Antibody variants against an Aquimarina helix-turn-helix protein

The target is the helix-turn-helix type 11 domain-containing protein from Aquimarina: MDCMIKHIKIIERMDQLIRLQATGAPEKFAKRLEISRTKLYRMIKLMRAFNAPIEYDIAIQSYVYTEAVGFSFGFYIRR

The starting antibody Fv, with VH and VL each numbered sequentially, is: VH: QVELVQSGAEVKKPGESLKISCKGSGYTLTSYFLGWVRQAPGKGLEWMGIIHPDFNVARYSPSFQGQVTISADKSISTAYLQWSSLKASDTAMYYCARGLRRGPDSVFAYWGQGTLVTVSS VL: DIALTQPASVSGSPGQSITISCTGTSSNIGAGDSVSWYQQHPGKAPKLMIYEVSKRPSGVSNRFSGSKSGNTASLTISGLQAEDEADYYCSSPEKGKVLVVFGGGTKLTVL

The predicted pose of the binder on its target:
């Protein structure tokens, strides 16, 4: 439970910076997330396993999504 | 009961600096992006940029890149829009707005009341 | 300076339906399902009426509906009422950029 919630929170923060095209290189990205570079690569692998089309763009020094995707976790009240 | 309360109207001269504020309440500031939108008198809405308040990282419309600074102080739940040197053409109503969801989806569900900035010689 | 094209004004009588168009390009309106509509009464901040083409936020009347075909989005207001008289703006993100574009706005008059 705590491990899953922790991973979801990290993925949400990763998603926010990737969509902003403002992650920086892997070292900077990991530092912003307060995780190790090894954990960053593990999290990216996890996101790709969920079909996130993540690539690193050298020109802007950011991870980006190569296709339009949505990220959502949780329930919302339908009205 | 999400609220965005902006600083009061400003009357300035060209060349002066200005920093206006947008204070959020009723939600966790660091969980949502904030945007700034300009509306010149009698004109339409213009998207100026967006900020992630936790990381204090902003992205700008090309029309406003280098013209303004968007920043945030998460310790007081406040975002800012700042000019180093105002021009007469900066006369407008300025709105801050929060997204509907946590991502930078640019769907502005909550709006501040606006800050009127008047720049005249 | 990219803007989405809206008619400058539209009008209708109470009880009628009206439609406001918003035309962009394949890089914005045509690129995905992220069109939003805002209502703005004079002297007030804009209010979100429609997001993701056709979804209504909580508290927005089902008289407001949205749709999209190709590069053109539409806002339809049925059962027109006096309080619907306002300015209406569409918006869309620009594909592949961190950029949102607004339409020029449409003044709705209820006669």
């Amino acid at each position: 439970m705590d491990c899953m919630i922790k991973h979801i929170k990290i993925i949400e923060r990763m998603d926010q910076l990737i969509r902003l095209q403002a992650t920086g290189a892997p070292e900077k990205f990991a530092k912003r997330l307060e995780i190790s570079r090894t954990k960053l690569y593990r999290m990216i692998k996890l996101m790709r396993a969920f079909n996130a089309p993540i690539e690193y763009d050298i020109a802007i020094q950011s991870y980006v999504y190569t296709e339009a995707v949505g990220f959502s976790f949780g329930f919302y009240i339908r009205r | 009961q999400v609220e965005l309360v902006q600083s009061g109207a400003e009357v300035k001269k060209p060349g002066e600096s200005l920093k206006i504020s947008c204070k959020g309440s009723g939600y966790t500031l660091t969980s949502y992006f904030l945007g700034w939108v300009r509306q010149a008198p009698g004109k339409g809405l213009e998207w100026m940029g967006i900020i992630h308040p936790d990381f204090n990282v902003a992205r700008y419309s090309p029309s406003f890149q280098g013209q303004v600074t968007i920043s945030a102080d998460k310790s007081i739940s406040t975002a800012y829009l700042q000019w180093s040197s105002l021009k007469a053409s900066d006369t407008a109503m300025y709105y801050c707005a929060r997204g509907l969801r946590r991502g930078p989806d640019s769907v502005f569900a909550y709006w501040g009341q606006g800050t009127l900035v008047t720049v005249s010689s | 300076d990219i803007a989405l094209t809206q008619p400058a004004s539209v009008s209708g009588s109470p009880g009628q339906s009206i439609t406001i168009s918003c035309t962009g390009t394949s890089s914005n309106i045509g690129a995905g399902d992220s069109v939003s509509w805002y209502q703005q009464h004079p002297g007030k901040a804009p209010k979100l009426m429609i997001y993701e083409v056709s979804k209504r936020p909580s508290g927005v009347s089902n008289r407001f509906s949205g749709s999209k075909s190709g590069n053109t989005a539409s806002l339809t207001i049925s059962g027109l009422q006096a309080e619907d008289e306002a300015d209406y703006y569409c918006s869309s993100p620009e594909k592949g950029k961190v950029l949102v574009v607004f339409g020029g706005g449409t003044k709705l008059t209820v006669l």

Every structure here, and every verdict on whether binding rises, falls or holds, is computed rather than measured.

1. VH R59, in CDR-H2, hydrogen-bonds to the backbone of target L20 and Q21 and rests against that leucine, while VH P104, in CDR-H3, lies against target R19. Would you expect R to Q at position 59, together with P to L at position 104, to push affinity up or down? Down, by prediction, so the starting design remains the parent. The variant cannot be placed reliably on the target, which leaves its contacts unknown. Glutamine may be too short to reach the target backbone, and losing proline may loosen the loop, but the effects cannot be separated.

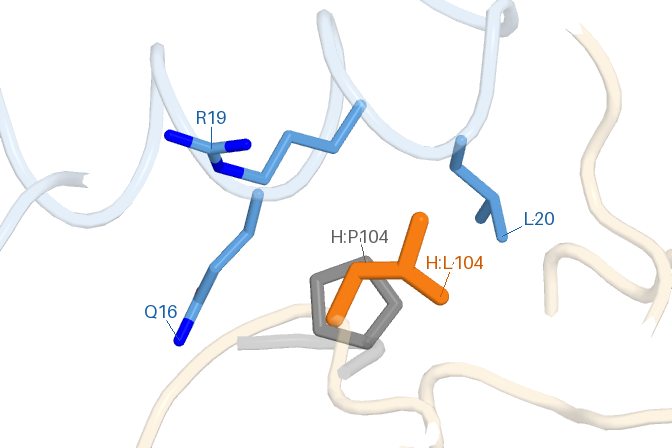
P to L at VH position 104 is overlaid on the parent's pose near target Q16, R19 and L20, with the old side chain gray, the new one orange and target residues blue. Dashes in these pictures mark polar contacts in a single prediction; the text counts only contacts that most of the models share.

2. VH F33, in CDR-H1, sits against target Q16 and L20. VH R102, in CDR-H3, forms a salt bridge with target E12 and hydrogen-bonds through its backbone to target Q16. Does F to L at position 33, with R to L at position 102, impair binding? No, predicted binding is left about intact, and the parent is kept. VH L33 still meets target L20 but not Q16, and VH L102 has no lasting contact. Target L20 also gains VH H52 as a neighbour and loses VH V57. Leucine probably preserves enough of the hydrophobic contact at position 33, and the salt bridge seems dispensable in this setting.

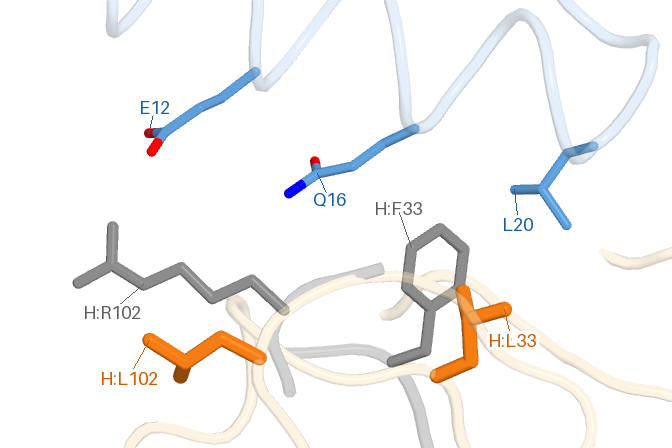
F to L at VH position 33 and R to L at VH position 102 are shown with target E12, Q16 and L20.

3. With R to Y at VH position 59 alone, replacing the arginine that bonds to the backbone of target L20 and Q21, does the variant retain less affinity than the parent? Yes, it is predicted to retain far less, and it is dropped. No trustworthy model of the complex emerges. Arginine offers hydrogen-bond donors at the end of a long, flexible chain, which suits backbone carbonyls exposed where a helix ends, and a rigid tyrosine probably cannot reproduce that fit.

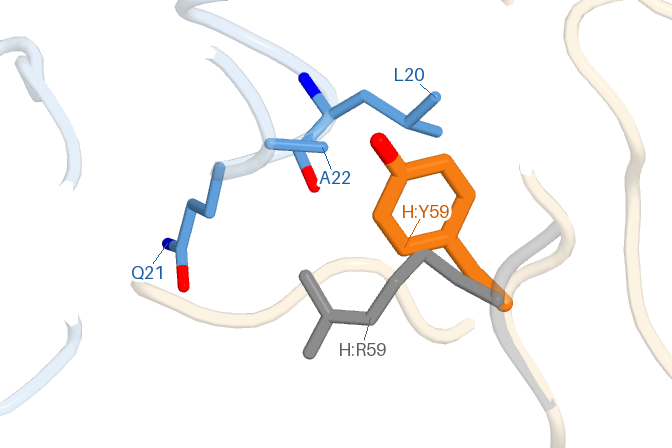
R to Y at VH position 59 is overlaid on the parent's pose beside target L20, Q21 and A22.

4. VL G96, in CDR-L3, makes a backbone hydrogen bond to target Q21. Does G to S at position 96 favour binding or disfavour it? Neither, it seems from the prediction, and the parent stays. VL S96 makes the same bond. Because the main chain supplies this contact, a small added side chain probably has little to contribute or disturb.

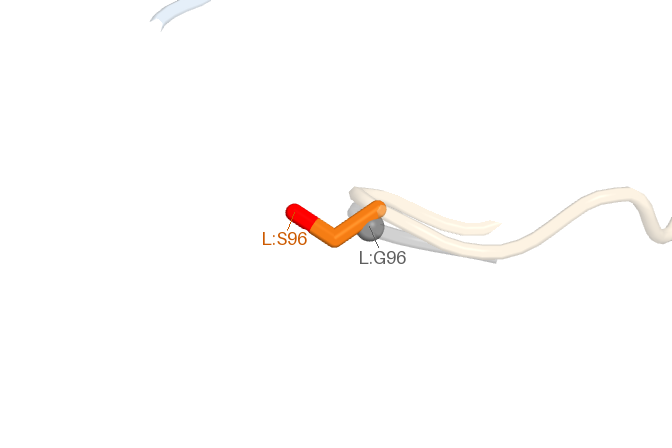
G to S at VL position 96 is shown, with no target residue near enough to be drawn.

5. VH H52, in CDR-H2, touches target Q16 and hydrogen-bonds to it, while VH R59 holds the backbone of target L20 and Q21. What consequence does H to F at position 52, combined with R to Y at position 59, have for binding? Predicted binding becomes much weaker, and neither substitution is kept. The bound arrangement is too uncertain to read. Phenylalanine cannot make histidine's hydrogen bond, but the tyrosine is already very damaging alone, so this variant says little about position 52.

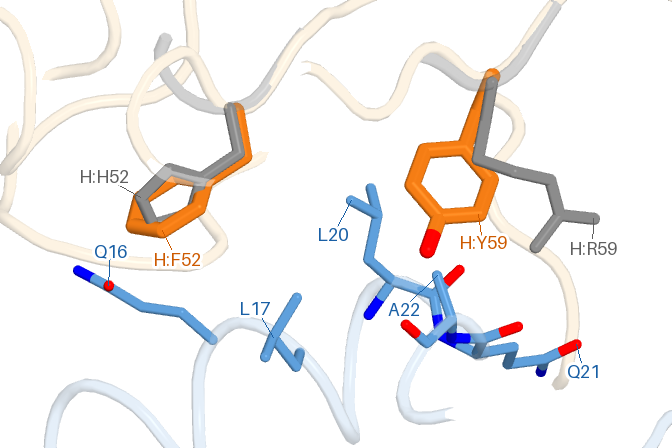
R to Y at VH position 59 and H to F at VH position 52 are overlaid on the parent's pose with target Q16, L17, L20, Q21 and A22.

6. In the parent, VH R59 bonds to the backbone of target L20 and Q21, and VH R102 engages target E12 and Q16. Does a variant with R to F at position 59 and R to H at position 102 gain or lose affinity? It loses a great deal of computed affinity and is set aside. There is no dependable structure to inspect. Position 59 is the likelier cause, since an aromatic ring there does badly alone and the arginine at 102 is replaceable in variant 2, though the histidine may add a cost of its own.

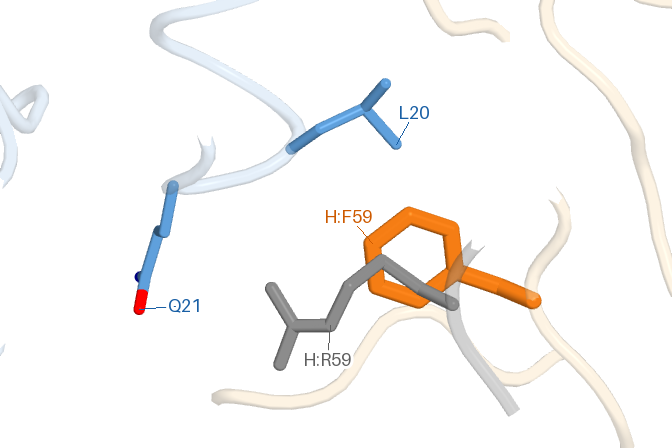
R to F at VH position 59 is shown with target L20 and Q21.

7. VH F33 lies against target Q16 and L20, and VH F55, in CDR-H2, nestles among target R13, L17 and R32. In your view, does F to M at position 33, with F to D at position 55, move affinity up or down? Sharply down, as modelled, so the parent stands. The variant finds no convincing position on the target. Aspartate might look attractive beside arginines, but the ring probably serves to cover target L17 and the nonpolar stretches of those arginines, which a short charged group cannot do. The methionine's share in the loss is unknown.

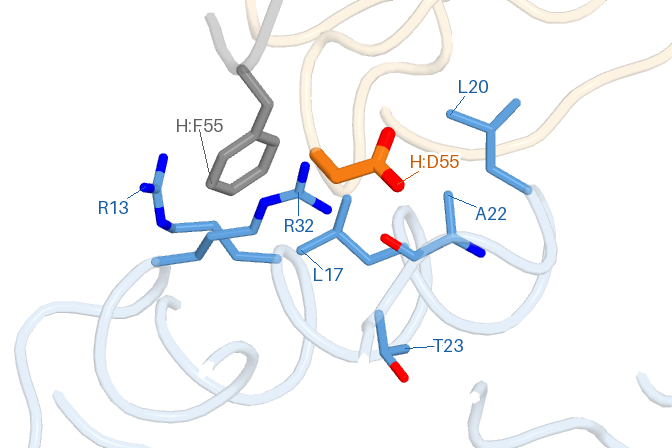
F to D at VH position 55 is overlaid on the parent's pose among target R13, L17, L20, A22, T23 and R32.

8. VL S58, in CDR-L2, has no consistent contact with the target. Does S to R at position 58 impair binding? No, binding is expected to stay about the same, and the substitution is not carried forward. The longer side chain reaches target R79, the last residue of that chain. A contact between like charges, at what may be a mobile terminus, plausibly brings little net benefit.

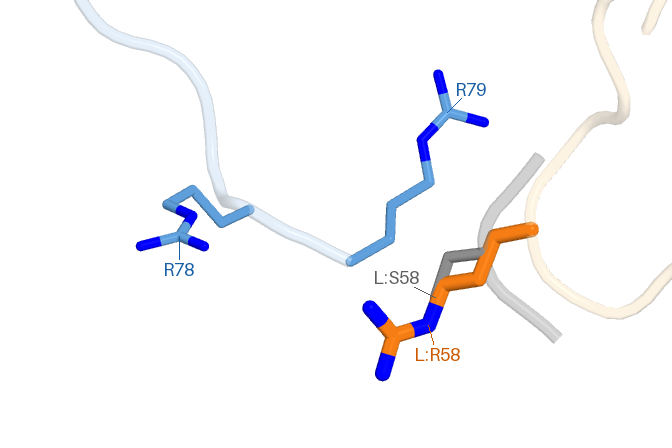
S to R at VL position 58 is shown with target R78 and R79.

9. VH H52 both leans on target Q16 and hydrogen-bonds to it. Does the variant with H to S at position 52 retain less affinity than the parent? No, it is predicted to hold more, and it becomes the new parent. VH S52 keeps the hydrogen bond, and the backbone of VH T30 now bonds to target Q16 as well. VH K74, in the framework, comes close to the similarly charged target R13. The smaller side chain may let the target helix settle nearer the antibody, with better bonding outweighing any repulsion.

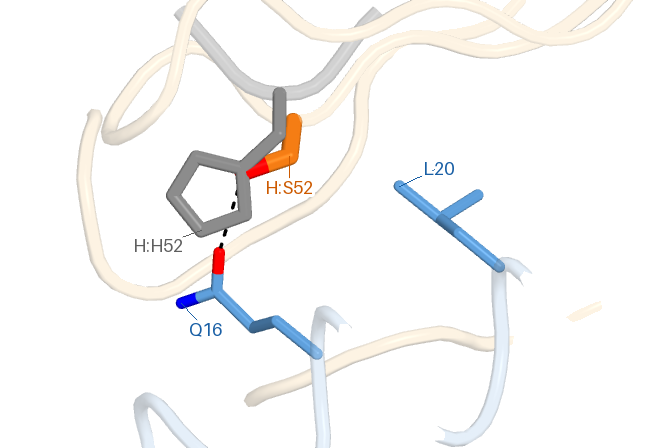
H to S at VH position 52 is shown with target Q16 and L20.

10. VH S52 now supplies a hydrogen bond to target Q16. Does S to G at position 52 favour binding or disfavour it? It strongly disfavours it in the prediction, so serine stays. Glycine makes no persistent contact, and although VH K74 is no longer close to target R13, that does not compensate. Smallness alone is apparently not enough: the hydroxyl probably matters, and glycine may also make the loop too flexible.

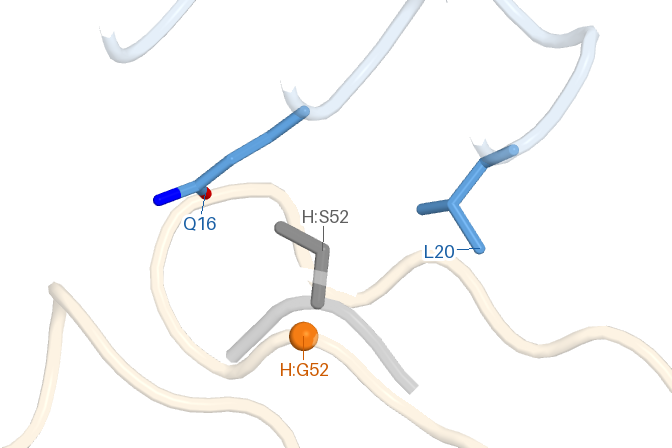
S to G at VH position 52 is shown with target Q16 and L20.

11. The ring of VH F55 contacts target R13, L17 and R32. What does F to N at position 55 do to binding? Modelled binding becomes far weaker, and phenylalanine is retained. Yet the asparagine hydrogen-bonds to target R13 and Q16 and still touches L17, while VH S52 gains close contact with target Q16 and VH V57 with target L17. The contact with target R32 is gone. Hydrogen bonds that must compete with water probably cannot repay the loss of a broad nonpolar surface, a reading that also fits the aspartate in variant 7.

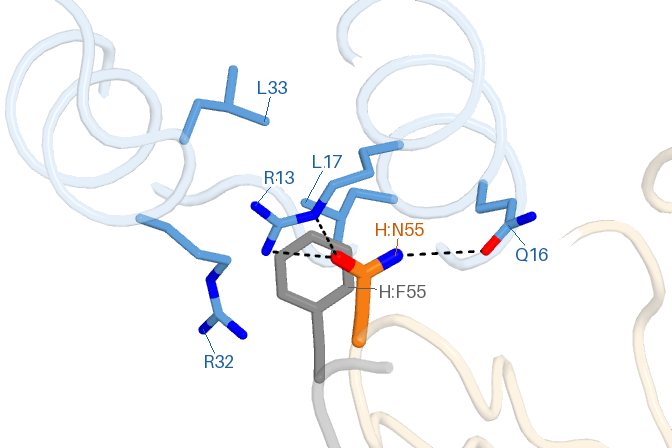
F to N at VH position 55 is shown with target R13, Q16, L17, R32 and L33.

12. VH G103, in CDR-H3, makes no stable contact with the target. Can you say whether the variant with G to D at position 103 gains or loses affinity? It gains predicted affinity and takes over as the parent. The aspartate lies against target R19. It probably helps by adding contact where glycine has no side chain, and by bringing a negative charge near a positive one.

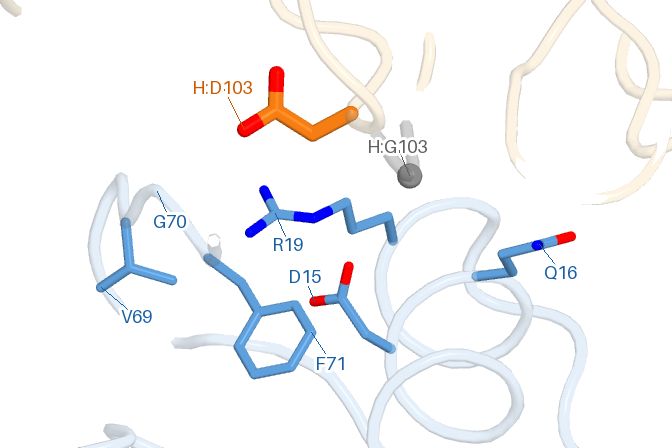
G to D at VH position 103 is shown with target D15, Q16, R19, V69, G70 and F71.

13. VL K97, in CDR-L3, only grazes target Q21. Which way would you expect K to L at position 97 to push affinity? In neither direction, the computation suggests, and the parent is unchanged. Leucine brushes target Q21 just as lightly. The position probably lies too near the rim of the interface for this change in chemistry to count.

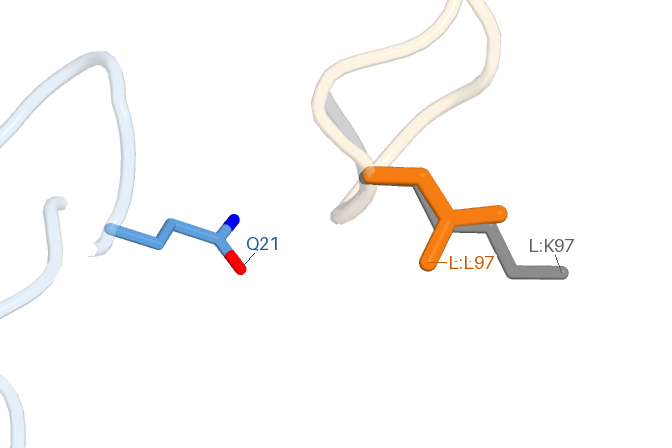
K to L at VL position 97 is shown with target Q21.

14. In CDR-H3, VH P104 rests on target R19, while VH D105 has no regular partner on the target. Does P to S at position 104, with D to H at position 105, impair binding? No, it improves predicted binding, and both substitutions pass into the parent. The serine has no lasting contact and the histidine only skims target R19, so the benefit looks indirect. VH D103 gains hydrogen bonds from its own backbone to target R19 and to the backbone of target F71, and VH I50 replaces VH V57 against target L20. The loop may be rearranging to seat the aspartate better, though neither substitution can be credited alone.

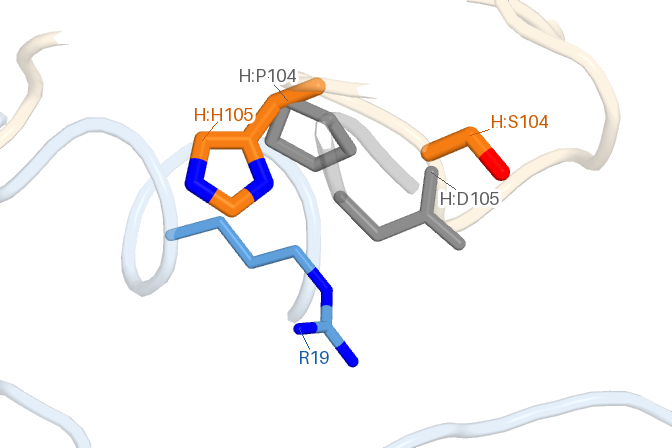
P to S at VH position 104 and D to H at VH position 105 are shown with target R19.

15. VH F33 now contacts target Q16, R19 and L20. VH D103 sits against target R19 and F71, with a salt bridge and a backbone hydrogen bond to the former and a hydrogen bond to the main chain of the latter. With F to L at position 33 and D to Y at position 103, does the variant keep less affinity than the parent? Yes, much less is predicted, and the parent is kept. VH L33 touches target Q16 and L20 and VH Y103 touches target F71, but neither engages target R19. Losing the aspartate's polar bonds is the likelier cause, since the leucine is tolerated in variant 2, although VH F33 may matter more now that it reaches that arginine.

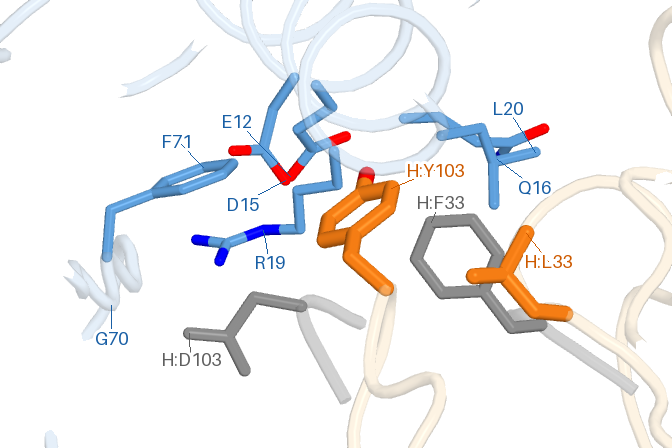
D to Y at VH position 103 and F to L at VH position 33 are shown with target E12, D15, Q16, R19, L20, G70 and F71.

The best design overall is variant 14, which has a confidently modelled interface and is predicted to bind far better than the start. It carries H to S at position 52, G to D at position 103, P to S at position 104 and D to H at position 105, all in VH.

Its sequence is: VH: QVELVQSGAEVKKPGESLKISCKGSGYTLTSYFLGWVRQAPGKGLEWMGIISPDFNVARYSPSFQGQVTISADKSISTAYLQWSSLKASDTAMYYCARGLRRDSHSVFAYWGQGTLVTVSS VL: DIALTQPASVSGSPGQSITISCTGTSSNIGAGDSVSWYQQHPGKAPKLMIYEVSKRPSGVSNRFSGSKSGNTASLTISGLQAEDEADYYCSSPEKGKVLVVFGGGTKLTVL

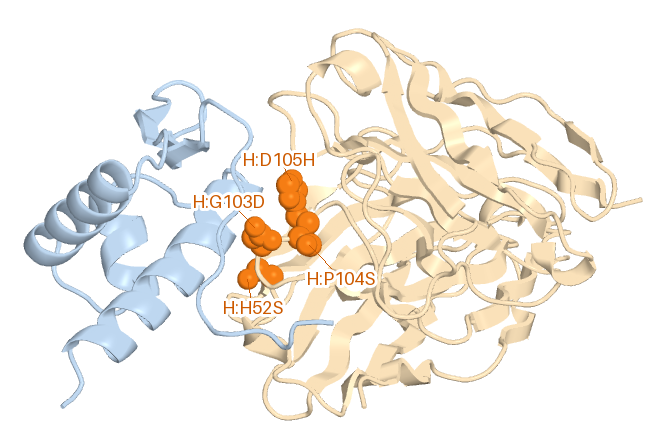
The whole final complex is shown with the target pale blue, the antibody pale orange and the side chains that differ from the start as orange spheres.

The predictions favour a binder that covers the target's helical face from E12 to L20, along with nearby R32 and the loop residues Q21 and F71, mainly through VH. They favour arginine at VH 59 for the backbone of target L20 and Q21, and phenylalanine at VH 55 for the patch formed by target R13, L17 and R32. Target Q16 is best served by a small hydrogen-bonding serine at VH 52, and target R19 and F71 by aspartate at VH 103, followed in the loop by serine and histidine. Hydrophobic side chains at VH 33, VH 50 and VL 98 surround target L20. VH D54 and R102 form salt bridges with target R13 and E12 respectively, though the first is untested and the second appears less critical.

The predictions argue against aromatic rings at VH 59, short polar residues at VH 55, glycine at VH 52 and, less certainly, tyrosine at VH 103. The substitutions tried at VL 58, 96 and 97 make little difference to computed binding, so the priority is to preserve the VH contacts around target Q16, L17, R19 and L20.